The target is an SCP2 domain-containing protein.

Target sequence: MNKRMVLGSDEYLSKFKEKINSDKEYAELASSVDDSYTLVLQSEPDKGIQETRVVGFEIKEGKMTDIWTGERETSFILSAPYRVWVDILLGKIGANRAFITRKLSIKGNMPRLLKTAKATDKLVTLLRELPTEFHGEYKSKSFG

Starting binder sequence: MDFTLPEDITDPEIREKYREYLEILRDLYELYLKVEGELGREEADRFFRKFKRELEEDMREEAR

Predicted complex (target, then binder):
């Protein structure tokens, strides 16, 4: 039985939403957030990541109200190669450093996103608590 | 800003890396102005100090 969940799978997304919505500190930090986010995990075929994976979610008043696969119009679009998302989840690079060094592309109202940085940091912390399976050459870095 | 392109660095690969950091600094300055306009100087100064620290750490790691 595999207790890890494949990053971005339906099971992963369901547990992510459950994790966020059960955390009281996140609810406090994100209490003023009313935005939606698209995350683009870009393919790396030479590393065994054959297709780009797109997921999205919506946060309102400290809760994740929706989460989905595929593209929708959202407040923010965050894009990077699959390996960058792996490194962020492992704590090898911070999201801020990935952004300022252009490893992570962000489209949207940056001042508004930066104002909610503490909520974003907590969200990443909660994601790291999910047992996660990576694909391709990154499978050995799976955790949990 | 403390970051300038050293004129005595002639290795093309090293010069290109420094040029990339100068472009990043320019982008950060433009972001600073947007944050200052929307959130005020105190918030802009706070984020800029964080970004500068992150960039300096990245430069030290890339240099070695």
């Amino acid at each position: 039985m595999n207790k890890r969940m494949v990053l971005g799978s339906d099971e992963y997304l369901s547990k992510f939403k459950e994790k966020i919505n059960s955390d009281k500190e996140y609810a406090e930090l994100a209490s003023s957030v009313d935005d939606s986010y698209t995350l683009v995990l870009q393919s790396e075929p030479d590393k065994g990541i054959q297709e780009t994976r797109v997921v999205g979610f919506e946060i309102k008043e400290g809760k994740m109200t929706d989460i989905w696969t595929g593209e929708r119009e959202t407040s923010f679009i965050l894009s990077a190669p699959y390996r960058v998302w792996v490194d962020i989840l492992l704590g090898k690079i911070g999201a801020n450093r990935a952004f300022i060094t252009r490893k992570l592309s962000i489209k949207g109202n940056m001042p508004r996103l930066l104002k909610t940085a503490k909520a974003t940091d907590k969200l990443v912390t909660l994601l790291r608590e999910l047992p996660t399976e990576f694909h391709g050459e990154y499978k050995s870095k799976s955790f949990g | 800003m403390d970051f300038t392109l050293p004129e005595d660095i002639t290795d093309p690969e090293i010069r290109e890396k420094y040029r990339e950091y100068l472009e990043i600094l320019r982008d950060l300055y433009e972001l600073y102005l947007k944050v200052e306009g929307e959130l005020g100087r105190e918030e802009a100064d706070r984020f800029f100090r964080k970004f500068k620290r992150e960039l300096e750490e990245d430069m030290r790691e890339e240099a070695r």

All structures and effects described here come from computation, and none has been measured in an experiment.

What does the replacement D27F do in the binder's first helix? Predicted binding is about the same. D27 forms a salt bridge with the target's R102, whereas F27 rests against the target's F99 and R102. The new nonpolar contact may roughly repay the lost charge pair. The starting design remains the template, meaning the best design so far, on which the next one is built.

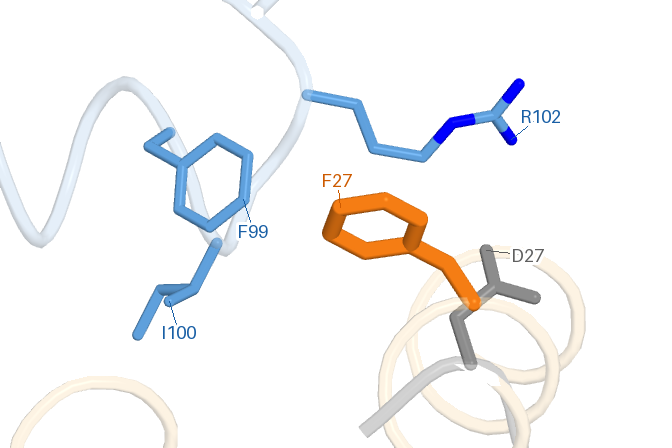
D27F is shown near target residues F99, I100 and R102, with the old side chain gray, the new one orange and the target's residues blue. Dashes in these pictures mark polar contacts in a single prediction; a bond that most other predictions lack is treated as absent in the text.

How does the binder fare with F47M and L55G, both in its second helix? It is far less likely to bind, by the model. In the template, F47 lies against the target's L114 and L55 grazes its I100, but the new design cannot be placed reliably on the target. Methionine gives up a rigid ring, and glycine removes a side chain and tends to destabilize helices. Either could be responsible, and neither is kept.

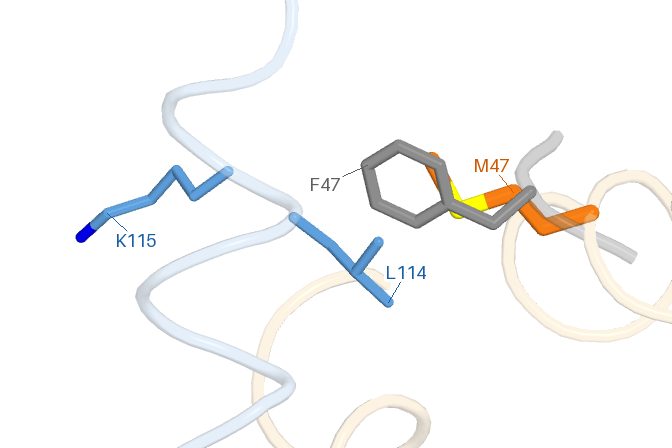
F47M is shown near target residues L114 and K115, with the variant laid onto the earlier design's pose.

What follows from E57H in the second helix? The predicted effect is strongly negative. E57 pairs with the target's R97, and a mostly uncharged histidine is a poor substitute in a salt bridge. With no dependable model of the new complex, however, it is uncertain whether that loss is the cause. E57 stays.

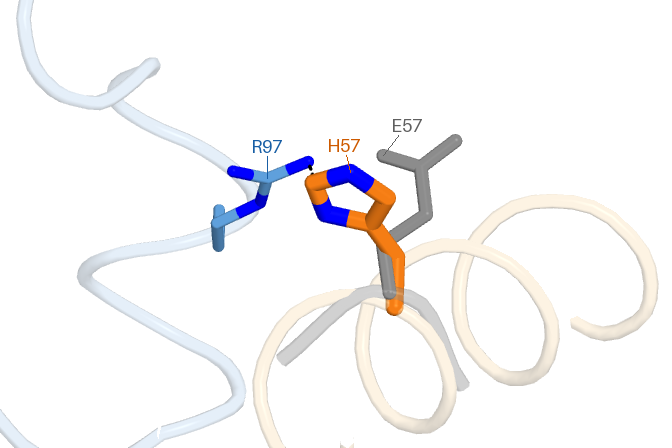
E57H is shown near the target's R97.

And L28W, in the first helix? This design is a poorer predicted binder. L28 sits against the target's I100, a natural pairing of aliphatic side chains, while the tryptophan version finds no convincing placement. The much larger ring may not fit the space, and the template keeps its leucine.

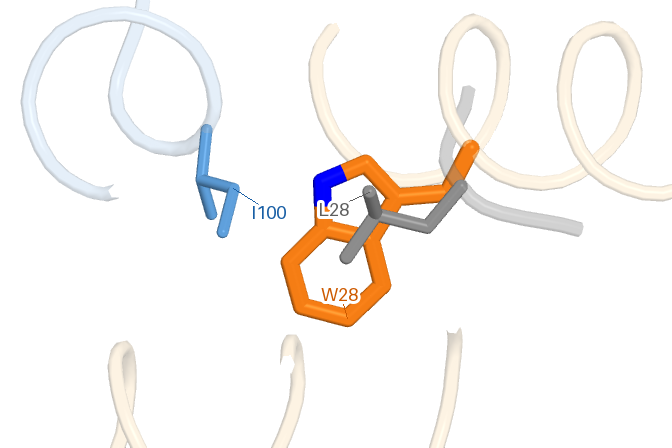
L28W is shown near the target's I100.

What happens with I24N, one turn earlier in that helix? Predicted binding is stronger. I24 only brushes the target's I100, T101 and R102, but N24 lies against R102 and hydrogen-bonds to it. The binder's L55 also settles onto the target's I100. A small polar amide seems to suit this spot beside an arginine better than a branched hydrocarbon does. This design becomes the template.

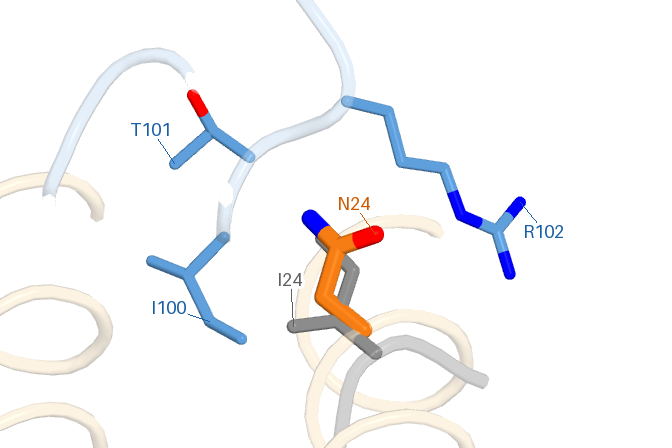
I24N is shown near target residues I100, T101 and R102.

How does E38R, late in the first helix, compare? It underperforms badly in silico. E38 leans on the target's P111, and with arginine there the complex has no trustworthy arrangement. The replacement lengthens the side chain and reverses its charge near a target surface that includes K115, so crowding or repulsion is plausible. E38 is retained.

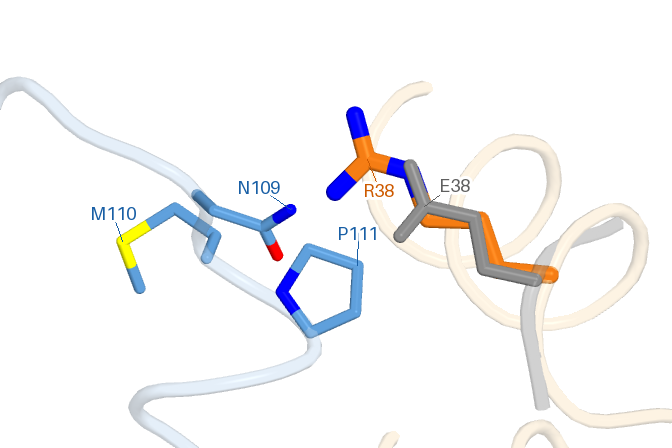
E38R is shown near target residues N109, M110 and P111, with the variant laid onto the earlier design's pose.

What is the effect of N24P? The design is a much poorer predicted binder. Proline lacks the amide side chain with which N24 hydrogen-bonds to the target's R102, and the model no longer settles on a binding position. Isoleucine lacks that amide too, so proline's tendency to disrupt a helix probably adds to the damage. N24 stays.

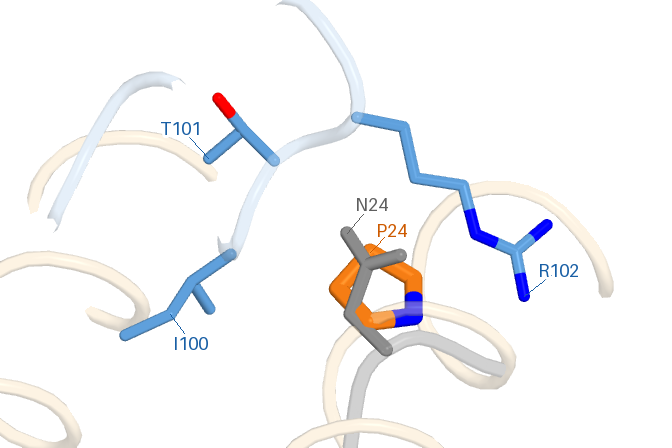
N24P is shown near target residues I100, T101 and R102.

What do D27F and E54I do together, one in each helix? Predicted binding is far stronger. F27 exchanges the aspartate's salt bridge to the target's R102 for contact with F99, I100 and R102. I54 gives up a salt bridge to the target's R97 and lies against that arginine instead. Elsewhere, the binder's N24 reaches the target's T101, E38 hydrogen-bonds to its N109, and D58 gains a salt bridge to R97 as E57 loses one.

Arginine has a hydrocarbon stem as well as a charged tip, so nonpolar cover may work well while nearby acids satisfy the charge. D27F alone made little difference in the starting design, so the gain may come from I54, from the pair, or from their combination with N24. Both replacements enter the template.

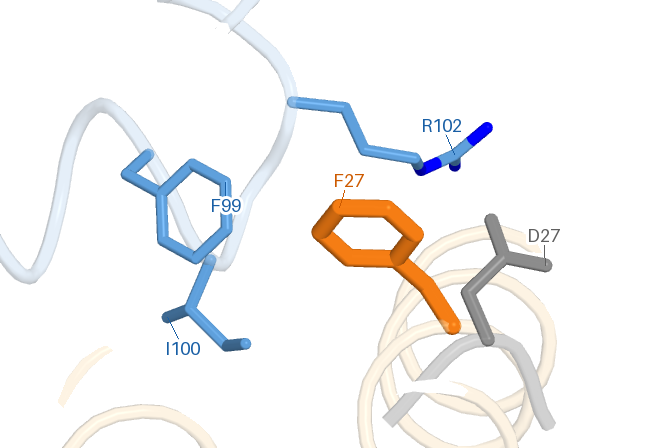
D27F is shown near target residues F99, I100 and R102.

What about D45E in the second helix? Predicted binding is essentially unchanged. Neither acid makes lasting contact with the target, and the replacement keeps the charge while adding only a methylene group. It is not carried forward.

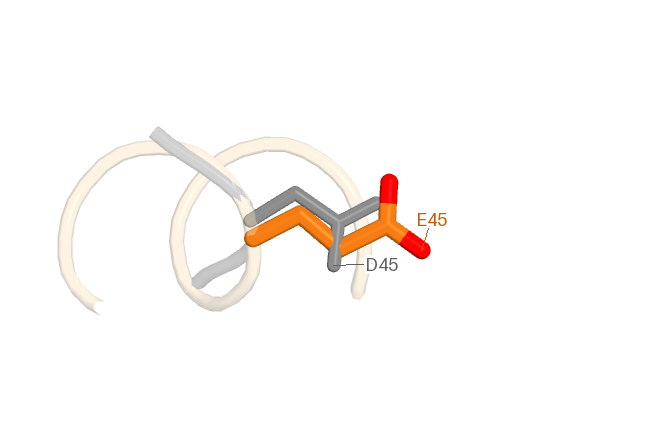
D45E is shown, with no target residue close enough to be drawn.

How does the design respond to K34E in the first helix? It performs about as well as the template in silico. K34 scarcely reaches the target's P111, while E34 rests against it. Proline offers no charge to pair with, which may be why the closer contact and reversed charge count for little. The template is unchanged.

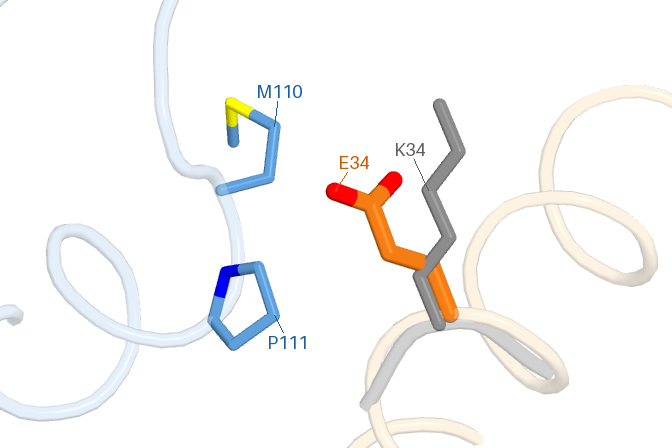
K34E is shown near target residues M110 and P111.

What comes of L5P, in the loop near the binder's N-terminus? The predicted effect is neutral. Neither leucine nor proline holds a contact with the target here, and a loop generally accommodates proline more easily than a helix does. The template keeps L5.

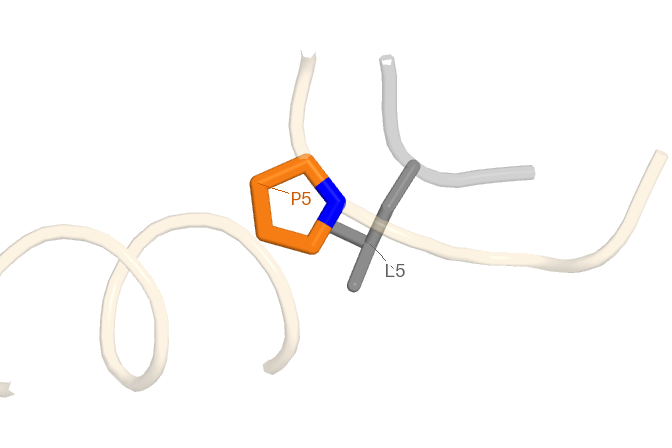
L5P is shown, with no target residue close enough to be drawn.

What if N24A and L39K are both made in the first helix? The design is much less likely to bind, by the model. In the template, N24 touches the target's T101 and hydrogen-bonds to its R102, while L39 lies against its P111 and K115. The new design has no reliable bound arrangement. Alanine cannot make that side-chain hydrogen bond, and lysine would put a positive charge beside K115. Either or both may be to blame, and both are dropped.

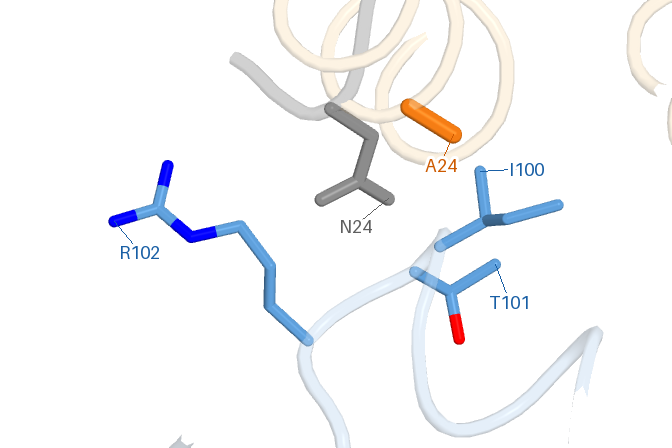
N24A is shown near target residues I100, T101 and R102.

How do K34E and D45E behave as a pair? Predicted binding stays about level. E34 again moves onto the target's P111, while the binder's V35 loses its contact with that proline and E45 stays clear of the target. One contact seems simply to stand in for another, and the template stands.

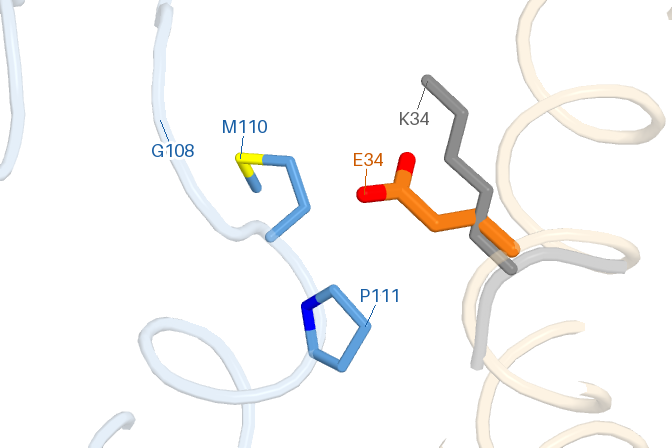
K34E is shown near target residues G108, M110 and P111.

And E30R with K34E, a turn apart in the first helix? The design is neither a better nor a poorer predicted binder. E34 meets the target's P111 as before, and position 30 has no persistent target contact with either charge. R30 could pair with E34 along the helix, but no benefit shows, and neither is adopted.

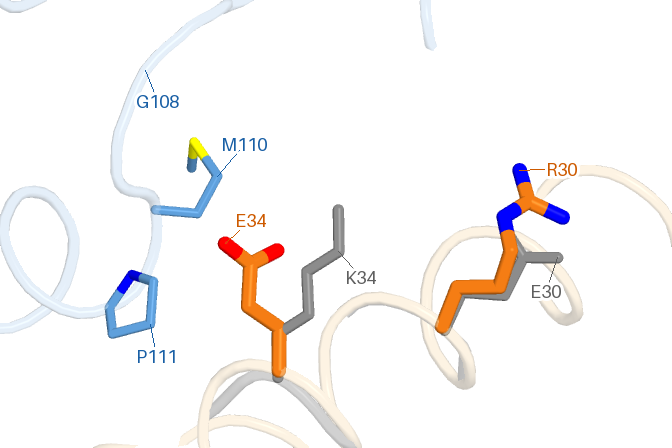
K34E and E30R are shown with target residues G108, M110 and P111.

What results from E23D in the first helix with L55M in the second? Predicted binding is much weaker. The shorter D23 only grazes the target's R102, losing the salt bridge made by E23. M55 still contacts the target's I100, as leucine does, and the binder's E38 loses its hydrogen bond to the target's N109. The lost polar contacts or a poorer fit of the flexible methionine could matter, but the two replacements cannot be separated. Neither is kept.

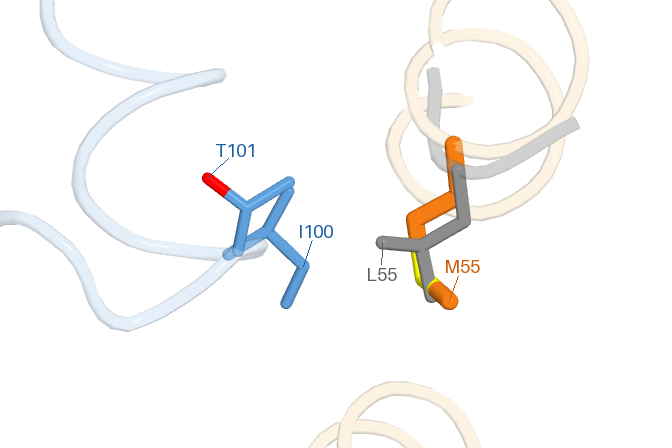
L55M is shown near target residues I100 and T101.

What does I14L, early in the first helix, do? The model finds it about as likely to bind as the template. These similar hydrophobic side chains both stay away from the interface, so there is little to gain or lose. I14 remains.

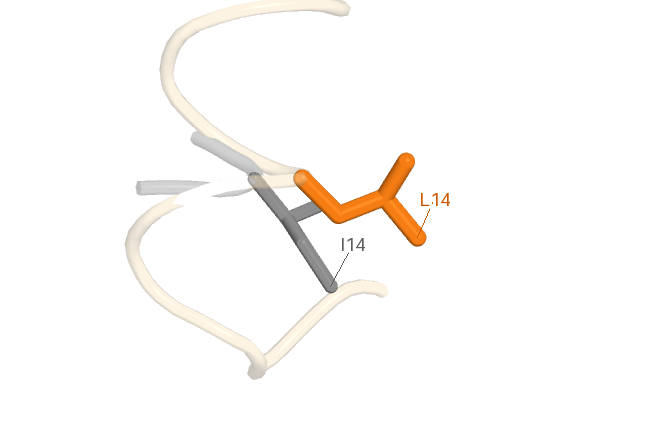
I14L is shown, with no target residue close enough to be drawn.

How does a design with K34E, F47I, E56D and M59F fare? It outperforms the template in silico. E34 takes up contact with the target's P111 as the binder's V35 loses it. In the second helix, I47 lies against the target's L114 just as phenylalanine does, and positions 56 and 59 have no lasting target contact before or after.

These contacts do not explain the gain. K34E alone was neutral, so the fit of I47 or changes within the binder may contribute, though none is isolated. All four pass into the template.

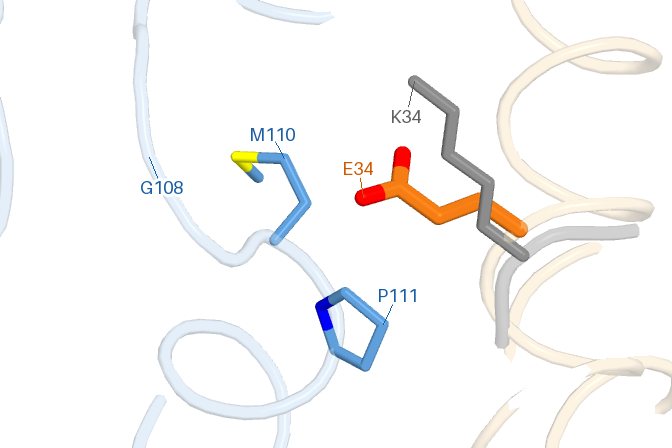
K34E is shown near target residues G108, M110 and P111.

What do E20R, K50R, F51L and L55M do in combination? The predicted effect is large and negative. The binder's F51 spans the target's N96, F99, I100 and L114, whereas the smaller L51 holds only I100. M55 stays on I100, but the binder's L28 loses it. R20, like E20, hardly reaches the target's R102. K50 only skims the target's N96 and A117, while R50 forms a salt bridge with its D121, and the binder's V35 regains P111.

The new contacts evidently fail to compensate. Thinner hydrophobic packing around position 51 is a plausible cause, although L55M also appeared in an earlier, much poorer predicted binder. None of the four is retained.

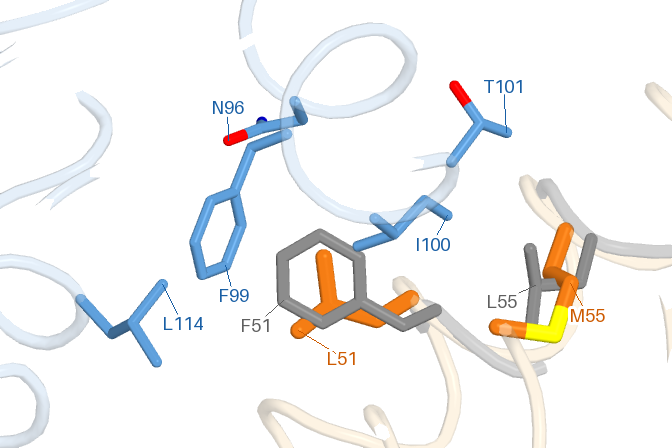
F51L and L55M are shown near target residues N96, F99, I100, T101 and L114.

What is the outcome of E23Y in the first helix? Predicted binding is much the same. The salt bridge from E23 to the target's R102 disappears, and Y23 makes only glancing contact. That bridge therefore seems dispensable here, which suggests that its loss alone does not explain the result of E23D with L55M. The template keeps E23.

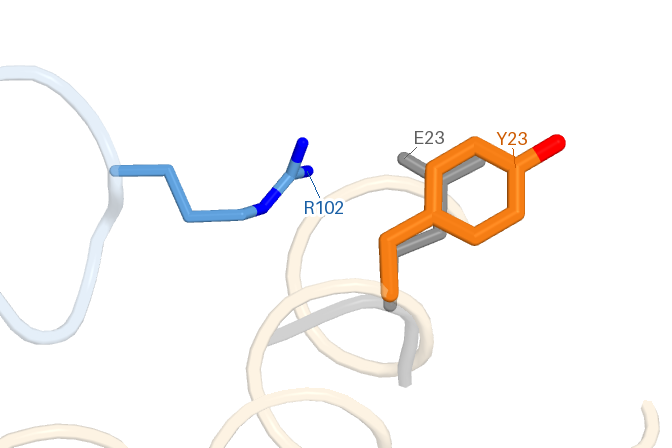
E23Y is shown near the target's R102.

The best design overall carries I24N, D27F, K34E, F47I, E54I, E56D and M59F. It is a far better predicted binder than the starting design, and its interface is modelled with confidence.

Final binder sequence: MDFTLPEDITDPEIREKYREYLENLRFLYELYLEVEGELGREEADRIFRKFKRILDEDFREEAR

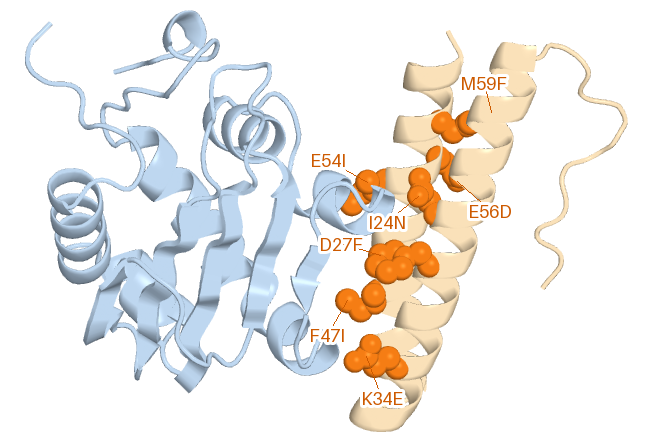
The whole final complex is shown with the target pale blue, the binder pale orange and the side chains that differ from the start as orange spheres.

The predictions favor a binder that covers the target's F99, I100, M110 and L114 with well-fitting hydrophobic side chains. These are aromatic at binder positions 27 and 51, leucine at 28, 31 and 55, and a branched isoleucine at 47. The binder's L39 extends this surface to the target's P111 and K115.

Around that patch, the predictions favor mixed chemistry. The target's R102 takes a hydrogen bond from the binder's N24 and cover from F27, with the E23 salt bridge apparently optional. The target's R97 takes nonpolar contact from the binder's I54 and salt bridges from D58 and E61. The binder's E38 serves the target's N109 and P111. Single replacements away from the interface, at binder positions 5, 14 and 45, make little predicted difference.

The predictions argue against proline at binder position 24, tryptophan at 28, arginine at 38 and histidine at 57, although the E57 salt bridge is itself absent from the best design. Alanine at 24, aspartate at 23, lysine at 39, leucine at 51, methionine at 47, and glycine or methionine at 55 also call for caution, but the evidence against them comes only from combined replacements.